# Reading a minibinder interface, substitution by substitution

The surface our binder covers is a mostly helical patch, with many nonpolar side chains and some polar and charged ones. It belongs to a flowering-plant protein, serine/threonine-protein phosphatase 6 regulatory subunit 2-like, and may represent just one domain.

Target sequence: MFVVAFFFFFLQVETILDKDSYTLEELLDEDEIIQECKALNNRLINFLREKPQVEQLLRYIVEEADSDAEKKRTIKFPFIACEIFTCEVDIILRTLVDDRELMDLLFSFLEPDRNHSTQLAGYFSKVVICLLMRKTMPFMNYIQVSNLPY

The starting design is an 88-residue minibinder that meets this patch with three helices.

Starting sequence: DDDDDDDERRRRRRRRRRSSGWSEIIEEIADILRRYLRSSGSSGSSLPLWLRIIEILLEGAEEGADEDEFTDRLEELLEKLKDVLSDD

Structure prediction before any mutation:
Amino acid sequence: MFVVAFFFFFLQVETILDKDSYTLEELLDEDEIIQECKALNNRLINFLREKPQVEQLLRYIVEEADSDAEKKRTIKFPFIACEIFTCEVDIILRTLVDDRELMDLLFSFLEPDRNHSTQLAGYFSKVVICLLMRKTMPFMNYIQVSNLPY
Amino acid sequence: DDDDDDDERRRRRRRRRRSSGWSEIIEEIADILRRYLRSSGSSGSSLPLWLRIIEILLEGAEEGADEDEFTDRLEELLEKLKDVLSDD
């Protein structure tokens, strides 16, 4: 009984990836998404590493949700996005650190007129620590040449 | 750890009852970054951004959901930065 239930549960990410079309949100909503990232599931990683997905993951962390947004948008997806980055999968971090537009998006969190929750500040901090740890010099180079408008 | 009996301006521990490891580690990280920026000649243009990064790291640390793990991670980061940035 338990083995069958756990086996079926592990197949849910693969079942989503087998569809003709699927969304990032469908994957983020699966309970095993982080476990599959840590296991370096090739199909999942190849989807997540693309710029549109990395961009959306960043937006969950750096942008406040609308006041009427669902709890998935305000609580679950920011948490899962942070967990995906903190898996420290090299090719995902490479997409981020090598793309100036994505790095500018990440650091838009620091814009002076932005409201942010303390929880999102925690998620932002964890992502920055991961980049400093695994992509030290590209990160330092971005900061040195960045001329942020504020 | 002890209350001082005459001056309150000499020490920075009036709000820090606990000798929190992560706050001290963040201060050491900030010091390494400050020295690196001064020696590289770029401190004027990037210093405000680094100060905001440090401010947010301190804010996120106070959420404290898993303080031991966060502290361990910051120690790893400190050692990494010492290795990469503190060359003479």

Every structure and binding effect here is computed, and none is measured. Substitutions are always in the binder, and each variant is compared with the parent sequence, the best design up to that point.

## 1. R73M

Would you classify R73M as affinity-enhancing, affinity-reducing or neutral?

Prediction: affinity-enhancing. On helix 3, R73 forms a salt bridge with target E88, whereas M73 packs against target K126 and I129. Binder E69 gains a salt bridge to K126, though it also approaches the like-charged target E83. A flexible nonpolar chain apparently suits this spot, and R73M is carried forward.

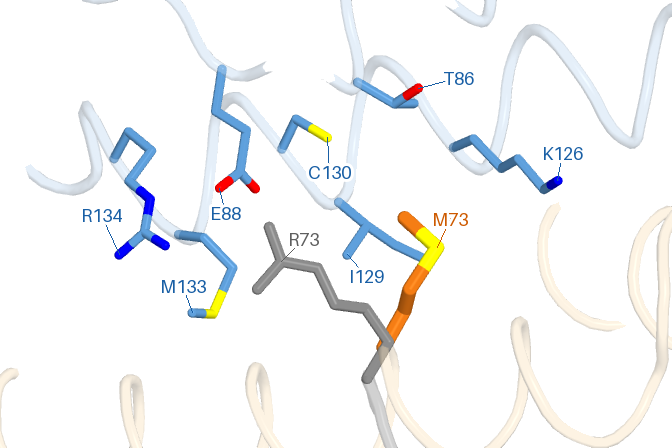
R73M near target E88, K126 and I129, with the old side chain gray, the new one orange and target residues blue. Dashes in these pictures mark polar contacts in a single prediction; the text follows the consensus of the predictions, so the two can differ.

## 2. I56F+V84N

If I56F+V84N were the only difference from the parent sequence, would binding remain the same?

Prediction: no, it would decrease sharply. On helix 2, I56 nestles among target F109, L110, A121 and F124. F56 keeps these neighbors but loses the backbone hydrogen bond to target S125. On helix 3, N84 replaces packing against target T136 with a hydrogen bond. Either change could be responsible.

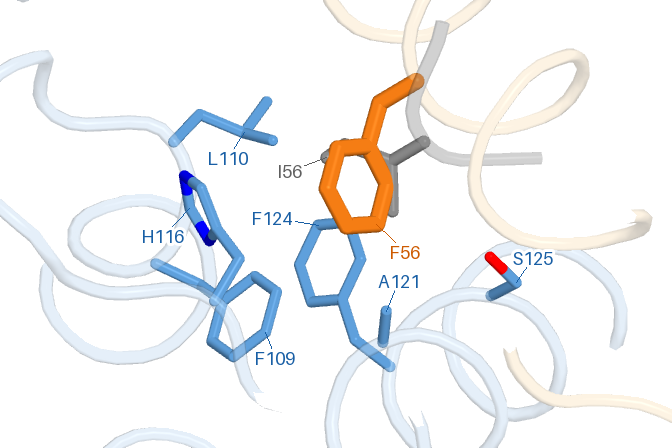
I56F among target F109, L110, A121, F124 and S125.

## 3. E59K+E76F

True or false: E59K+E76F would outperform the parent sequence.

Prediction: false, it would badly underperform. In the parent, E59 on helix 2 hydrogen-bonds to target H116, and E76 on helix 3 rests against target M133. The variant cannot be placed reliably, so blaming the charge reversal beside H116 is only a guess.

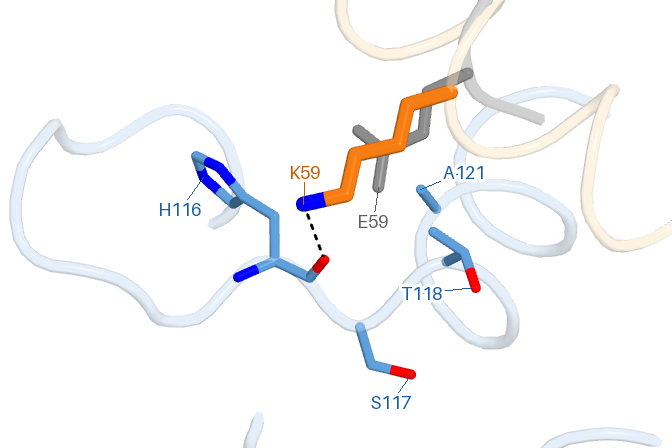
E59K near target H116, T118 and A121.

## 4. I56F+E69D

Is I56F+E69D likely to harm binding?

Prediction: yes, likely harmful. The shorter D69 preserves the salt bridge to target K126, while F56 again loses the backbone bond to target S125. That repetition suggests the ring fits less well than isoleucine, although I56F is never tested alone.

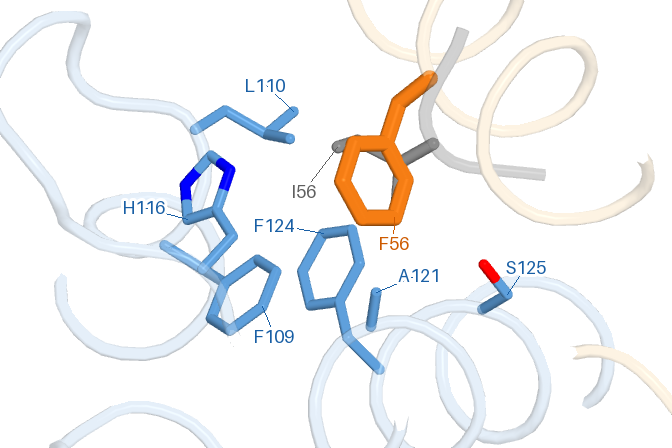
I56F beside target F109, L110, F124 and S125.

## 5. R52F+E69Y

Should R52F+E69Y be avoided?

Prediction: yes, binding drops steeply. In the parent, R52 on helix 2 hydrogen-bonds to the backbone of target L110, and E69 pairs with target K126. Phenylalanine cannot donate that bond, and tyrosine lacks the charge. With no dependable pose, these remain possible explanations.

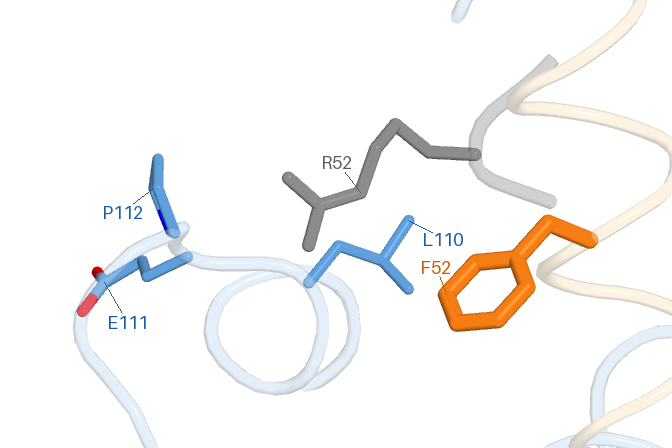
R52F near target L110, E111 and P112, with the variant overlaid on the parent's pose.

## 6. E63N+K80F

Does binding get worse or better with E63N+K80F?

Prediction: most likely neither. On helix 2, N63 touches target T118 just as E63 does. On helix 3, F80 keeps lysine's contact with target M133 and adds T136. Packing is lost elsewhere, perhaps offsetting the gain, and the parent stays.

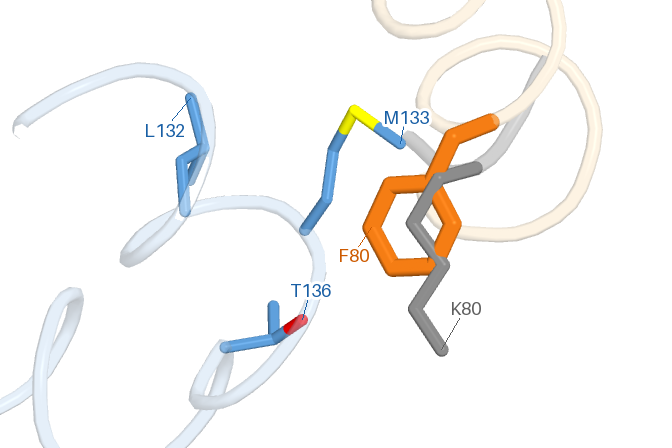
K80F beside target L132, M133 and T136.

## 7. P48R+L57F

Is P48R+L57F affinity-enhancing, affinity-reducing or neutral?

Prediction: affinity-reducing. Both positions lie on helix 2. P48 packs against target Y150, which R48 only grazes. F57 retains leucine's contacts with target S125 and I129, and the backbone bond to S125 shifts from binder I56 to F57. These mixed changes single out neither substitution.

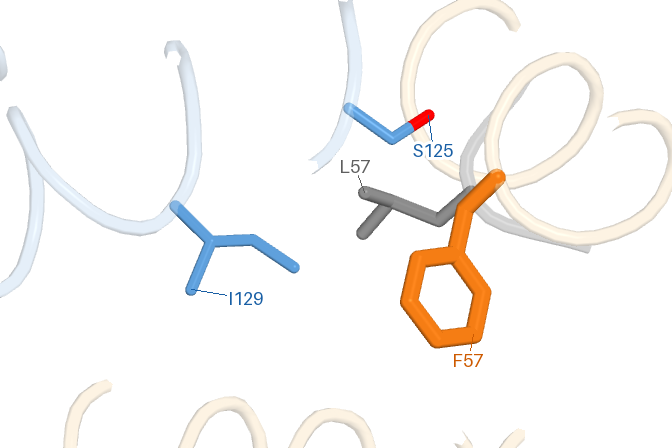
L57F beside target S125 and I129.

## 8. E76Y+L81T

With E76Y+L81T as the only difference, would binding remain the same?

Prediction: no, it would fall considerably. In the parent's helix 3, E76 lies against target M133, and L81 only brushes target T136. The variant has no trustworthy pose. Threonine might weaken the helix or the binder's core, but the contacts cannot settle this.

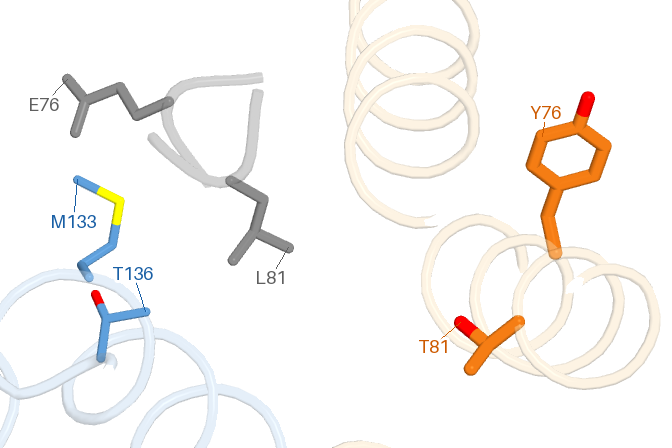
E76Y+L81T near target M133 and T136, overlaid on the parent's pose.

## 9. E59Q+L85W

True or false: E59Q+L85W would bind better than the parent sequence.

Prediction: false, it would do far worse. Q59 still touches target A121 but loses glutamate's hydrogen bond to H116 and its packing on T118. On helix 3, W85 meets target M140 as leucine does, gaining no partner for its bulk. The lost bond is a plausible, unproven cause.

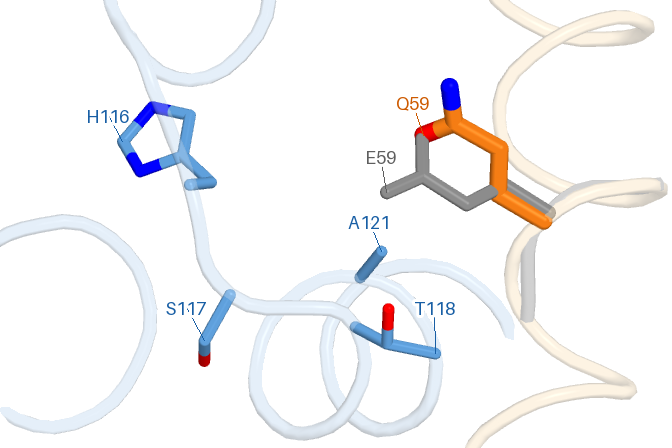
E59Q near target H116, T118 and A121.

## 10. I53V

Is I53V likely to be harmful to binding?

Prediction: yes, likely harmful. This helix 2 position touches target F107 with either side chain, but valine is one carbon smaller and may fill the nonpolar space less completely. Binder E59 also loses its bond to target H116, so a small trim seems to be felt farther along the helix.

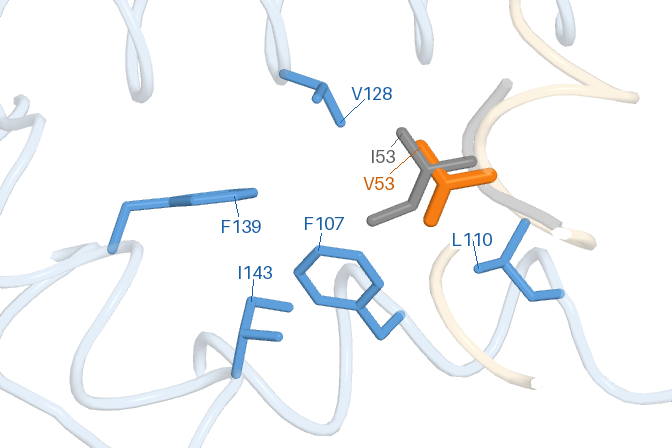
I53V among target F107, L110, V128, F139 and I143.

## 11. A65Y+L85V

Should we avoid A65Y+L85V?

Prediction: yes, binding drops a great deal. In a binder loop, A65 scarcely reaches target K126, while Y65 packs against both Y123 and K126. V85, however, loses leucine's contact with target M140, and binder L33 leaves M140 too. The added packing may fail to repay those losses.

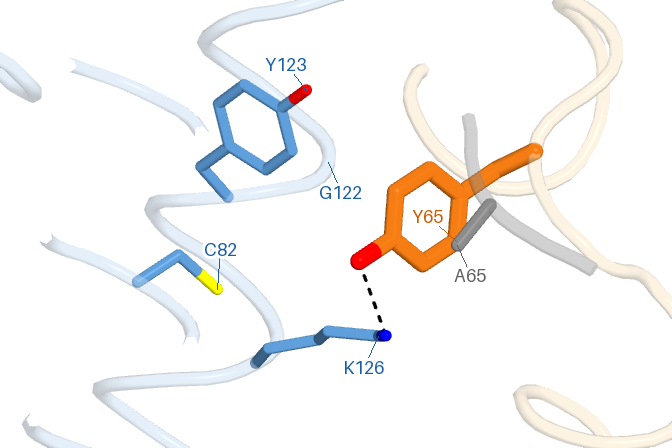
A65Y near target Y123 and K126.

## 12. L33A+W50F

Can you tell whether binding gets worse or better with L33A+W50F?

Prediction: much worse, most likely. On helix 1, A33 gives up leucine's contact with target M140. On helix 2, W50 spans target L132, F139, M140 and I143, whereas the smaller F50 reaches only M140. Shrinking both residues may leave this nonpolar patch underfilled.

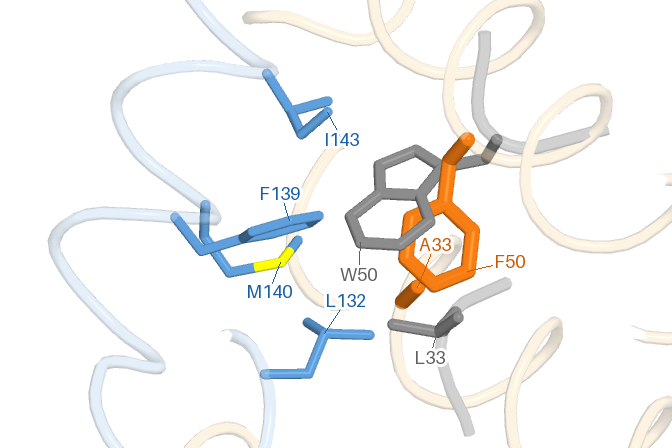
L33A+W50F near target L132, F139, M140 and I143.

## 13. L33A+L57F

How would you classify L33A+L57F: affinity-enhancing, affinity-reducing or neutral?

Prediction: affinity-enhancing. F57 keeps target S125 and I129 and now reaches V128. A33 withdraws from target M140, while binder L37 settles against M140, I143 and Q144. Binder W50 loses target F139, M140 and I143, so those particular contacts seem dispensable here.

Each substitution has already appeared in a losing pair, which suggests that its partner matters. Both are carried forward.

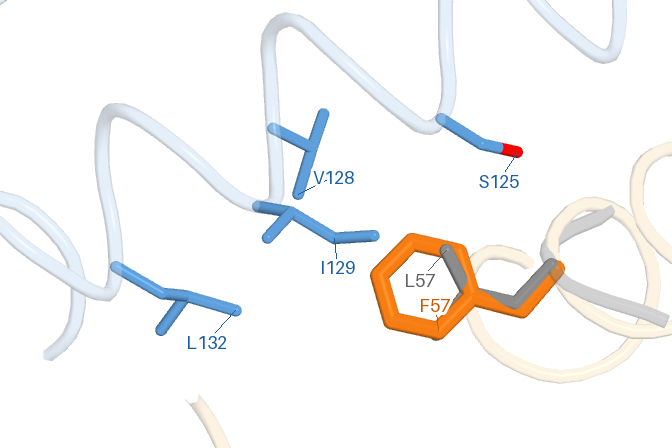
L57F among target S125, V128, I129 and L132.

## 14. E63Q

If E63Q were the only difference from the new parent sequence, would binding remain the same?

Prediction: yes, about the same. Q63 keeps the contact with target T118 and adds Q119. As with asparagine earlier, the charge at this position appears unnecessary. The parent keeps E63.

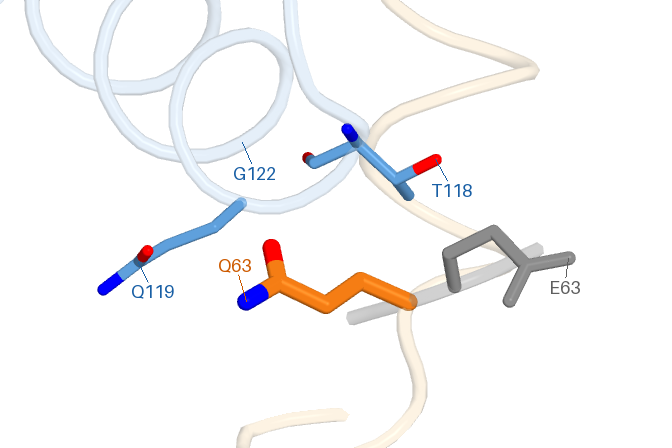
E63Q near target T118, Q119 and G122.

## 15. F57Q+E69T

True or false: F57Q+E69T would outperform the parent sequence.

Prediction: false, it would fall far short. No convincing pose emerges. Glutamine puts a polar group where F57 meets target V128 and I129, and threonine cannot reproduce E69's salt bridge to target K126. Either could be costly.

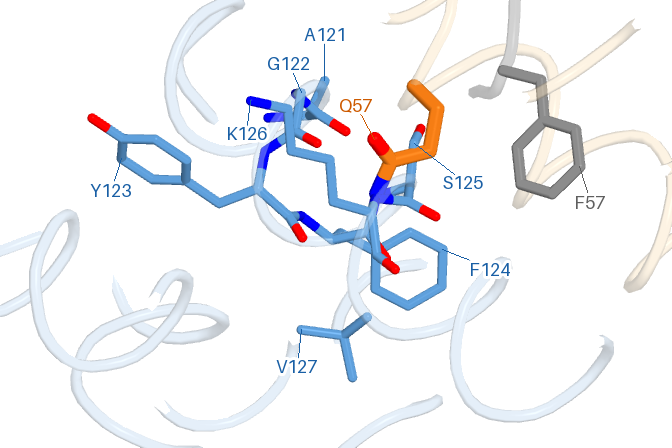
F57Q near target F124, S125 and K126, overlaid on the parent's pose.

## 16. L37I+R52M

Is L37I+R52M likely to hurt binding?

Prediction: yes, likely very harmful. The variant's placement is uncertain. Isoleucine changes the shape of the helix 1 residue covering target M140, I143 and Q144. Methionine, like phenylalanine earlier, cannot make R52's bond to the backbone of target L110. This implicates R52 without isolating it.

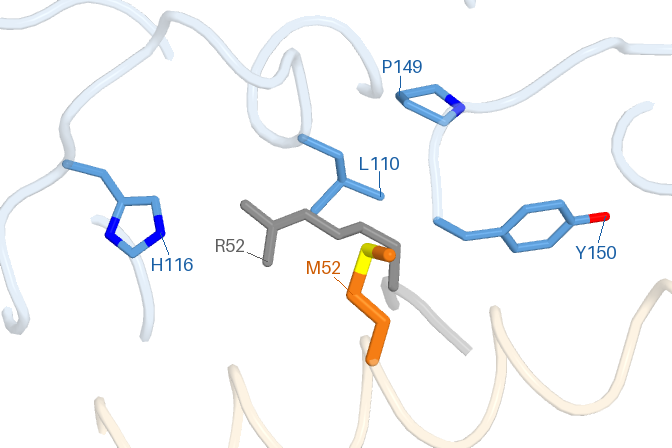
R52M near target L110, H116, P149 and Y150.

## 17. P48R+G60T

Should P48R+G60T be avoided?

Prediction: no, it boosts binding. On helix 2, G60 has no side chain and hardly touches target A121 and G122. T60 packs against target G122 and S125, hydrogen-bonding to S125 and the backbone of A121. R48 again loosens the contact with target Y150. A small hydroxyl-bearing side chain filling the gap is the likelier source of the gain, though it is not tested alone. Both substitutions are kept.

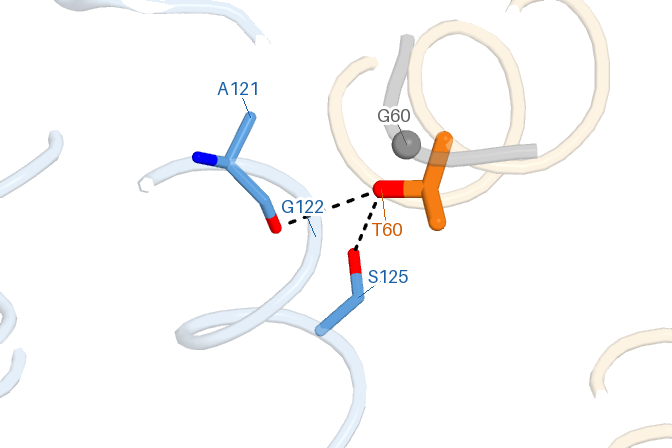
G60T beside target A121, G122 and S125.

## What does this target want from a binder?

The best design carries L33A, P48R, L57F, G60T and R73M. Its modelled interface is confident, and it is predicted to bind far better than the starting design.

Final sequence: DDDDDDDERRRRRRRRRRSSGWSEIIEEIADIARRYLRSSGSSGSSLRLWLRIIEIFLETAEEGADEDEFTDMLEELLEKLKDVLSDD

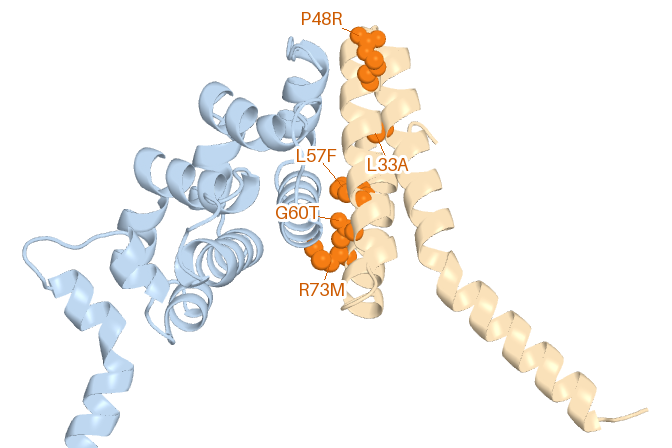
The whole final complex, with the target pale blue, the binder pale orange and side chains that differ from the start as orange spheres.

The predictions favor a closely fitted nonpolar center. On helix 2, that means isoleucine at 53 against target F107, isoleucine at 56 against F109, L110 and F124, and phenylalanine at 57, paired with alanine at 33, against V128 and I129. Binder F70, M73 and L77 also cover target I129. Binder L37 and L85 cover target M140, with W50 nearby on target L132.

Around that center, they favor well-placed polar groups: binder R52 for the backbone of target L110, E59 for target H116, and T60 for target A121 and S125. An acidic residue at 69, near target K126, also seems worth keeping. Binder position 63 appears to tolerate neutral amides, and position 80 may accept a ring.

The predictions discourage shortening I53 to valine. With less certainty, because the evidence comes from pairs, they also discourage a ring at 56 or 76, a polar side chain at 57, and replacing R52, E59 or L85.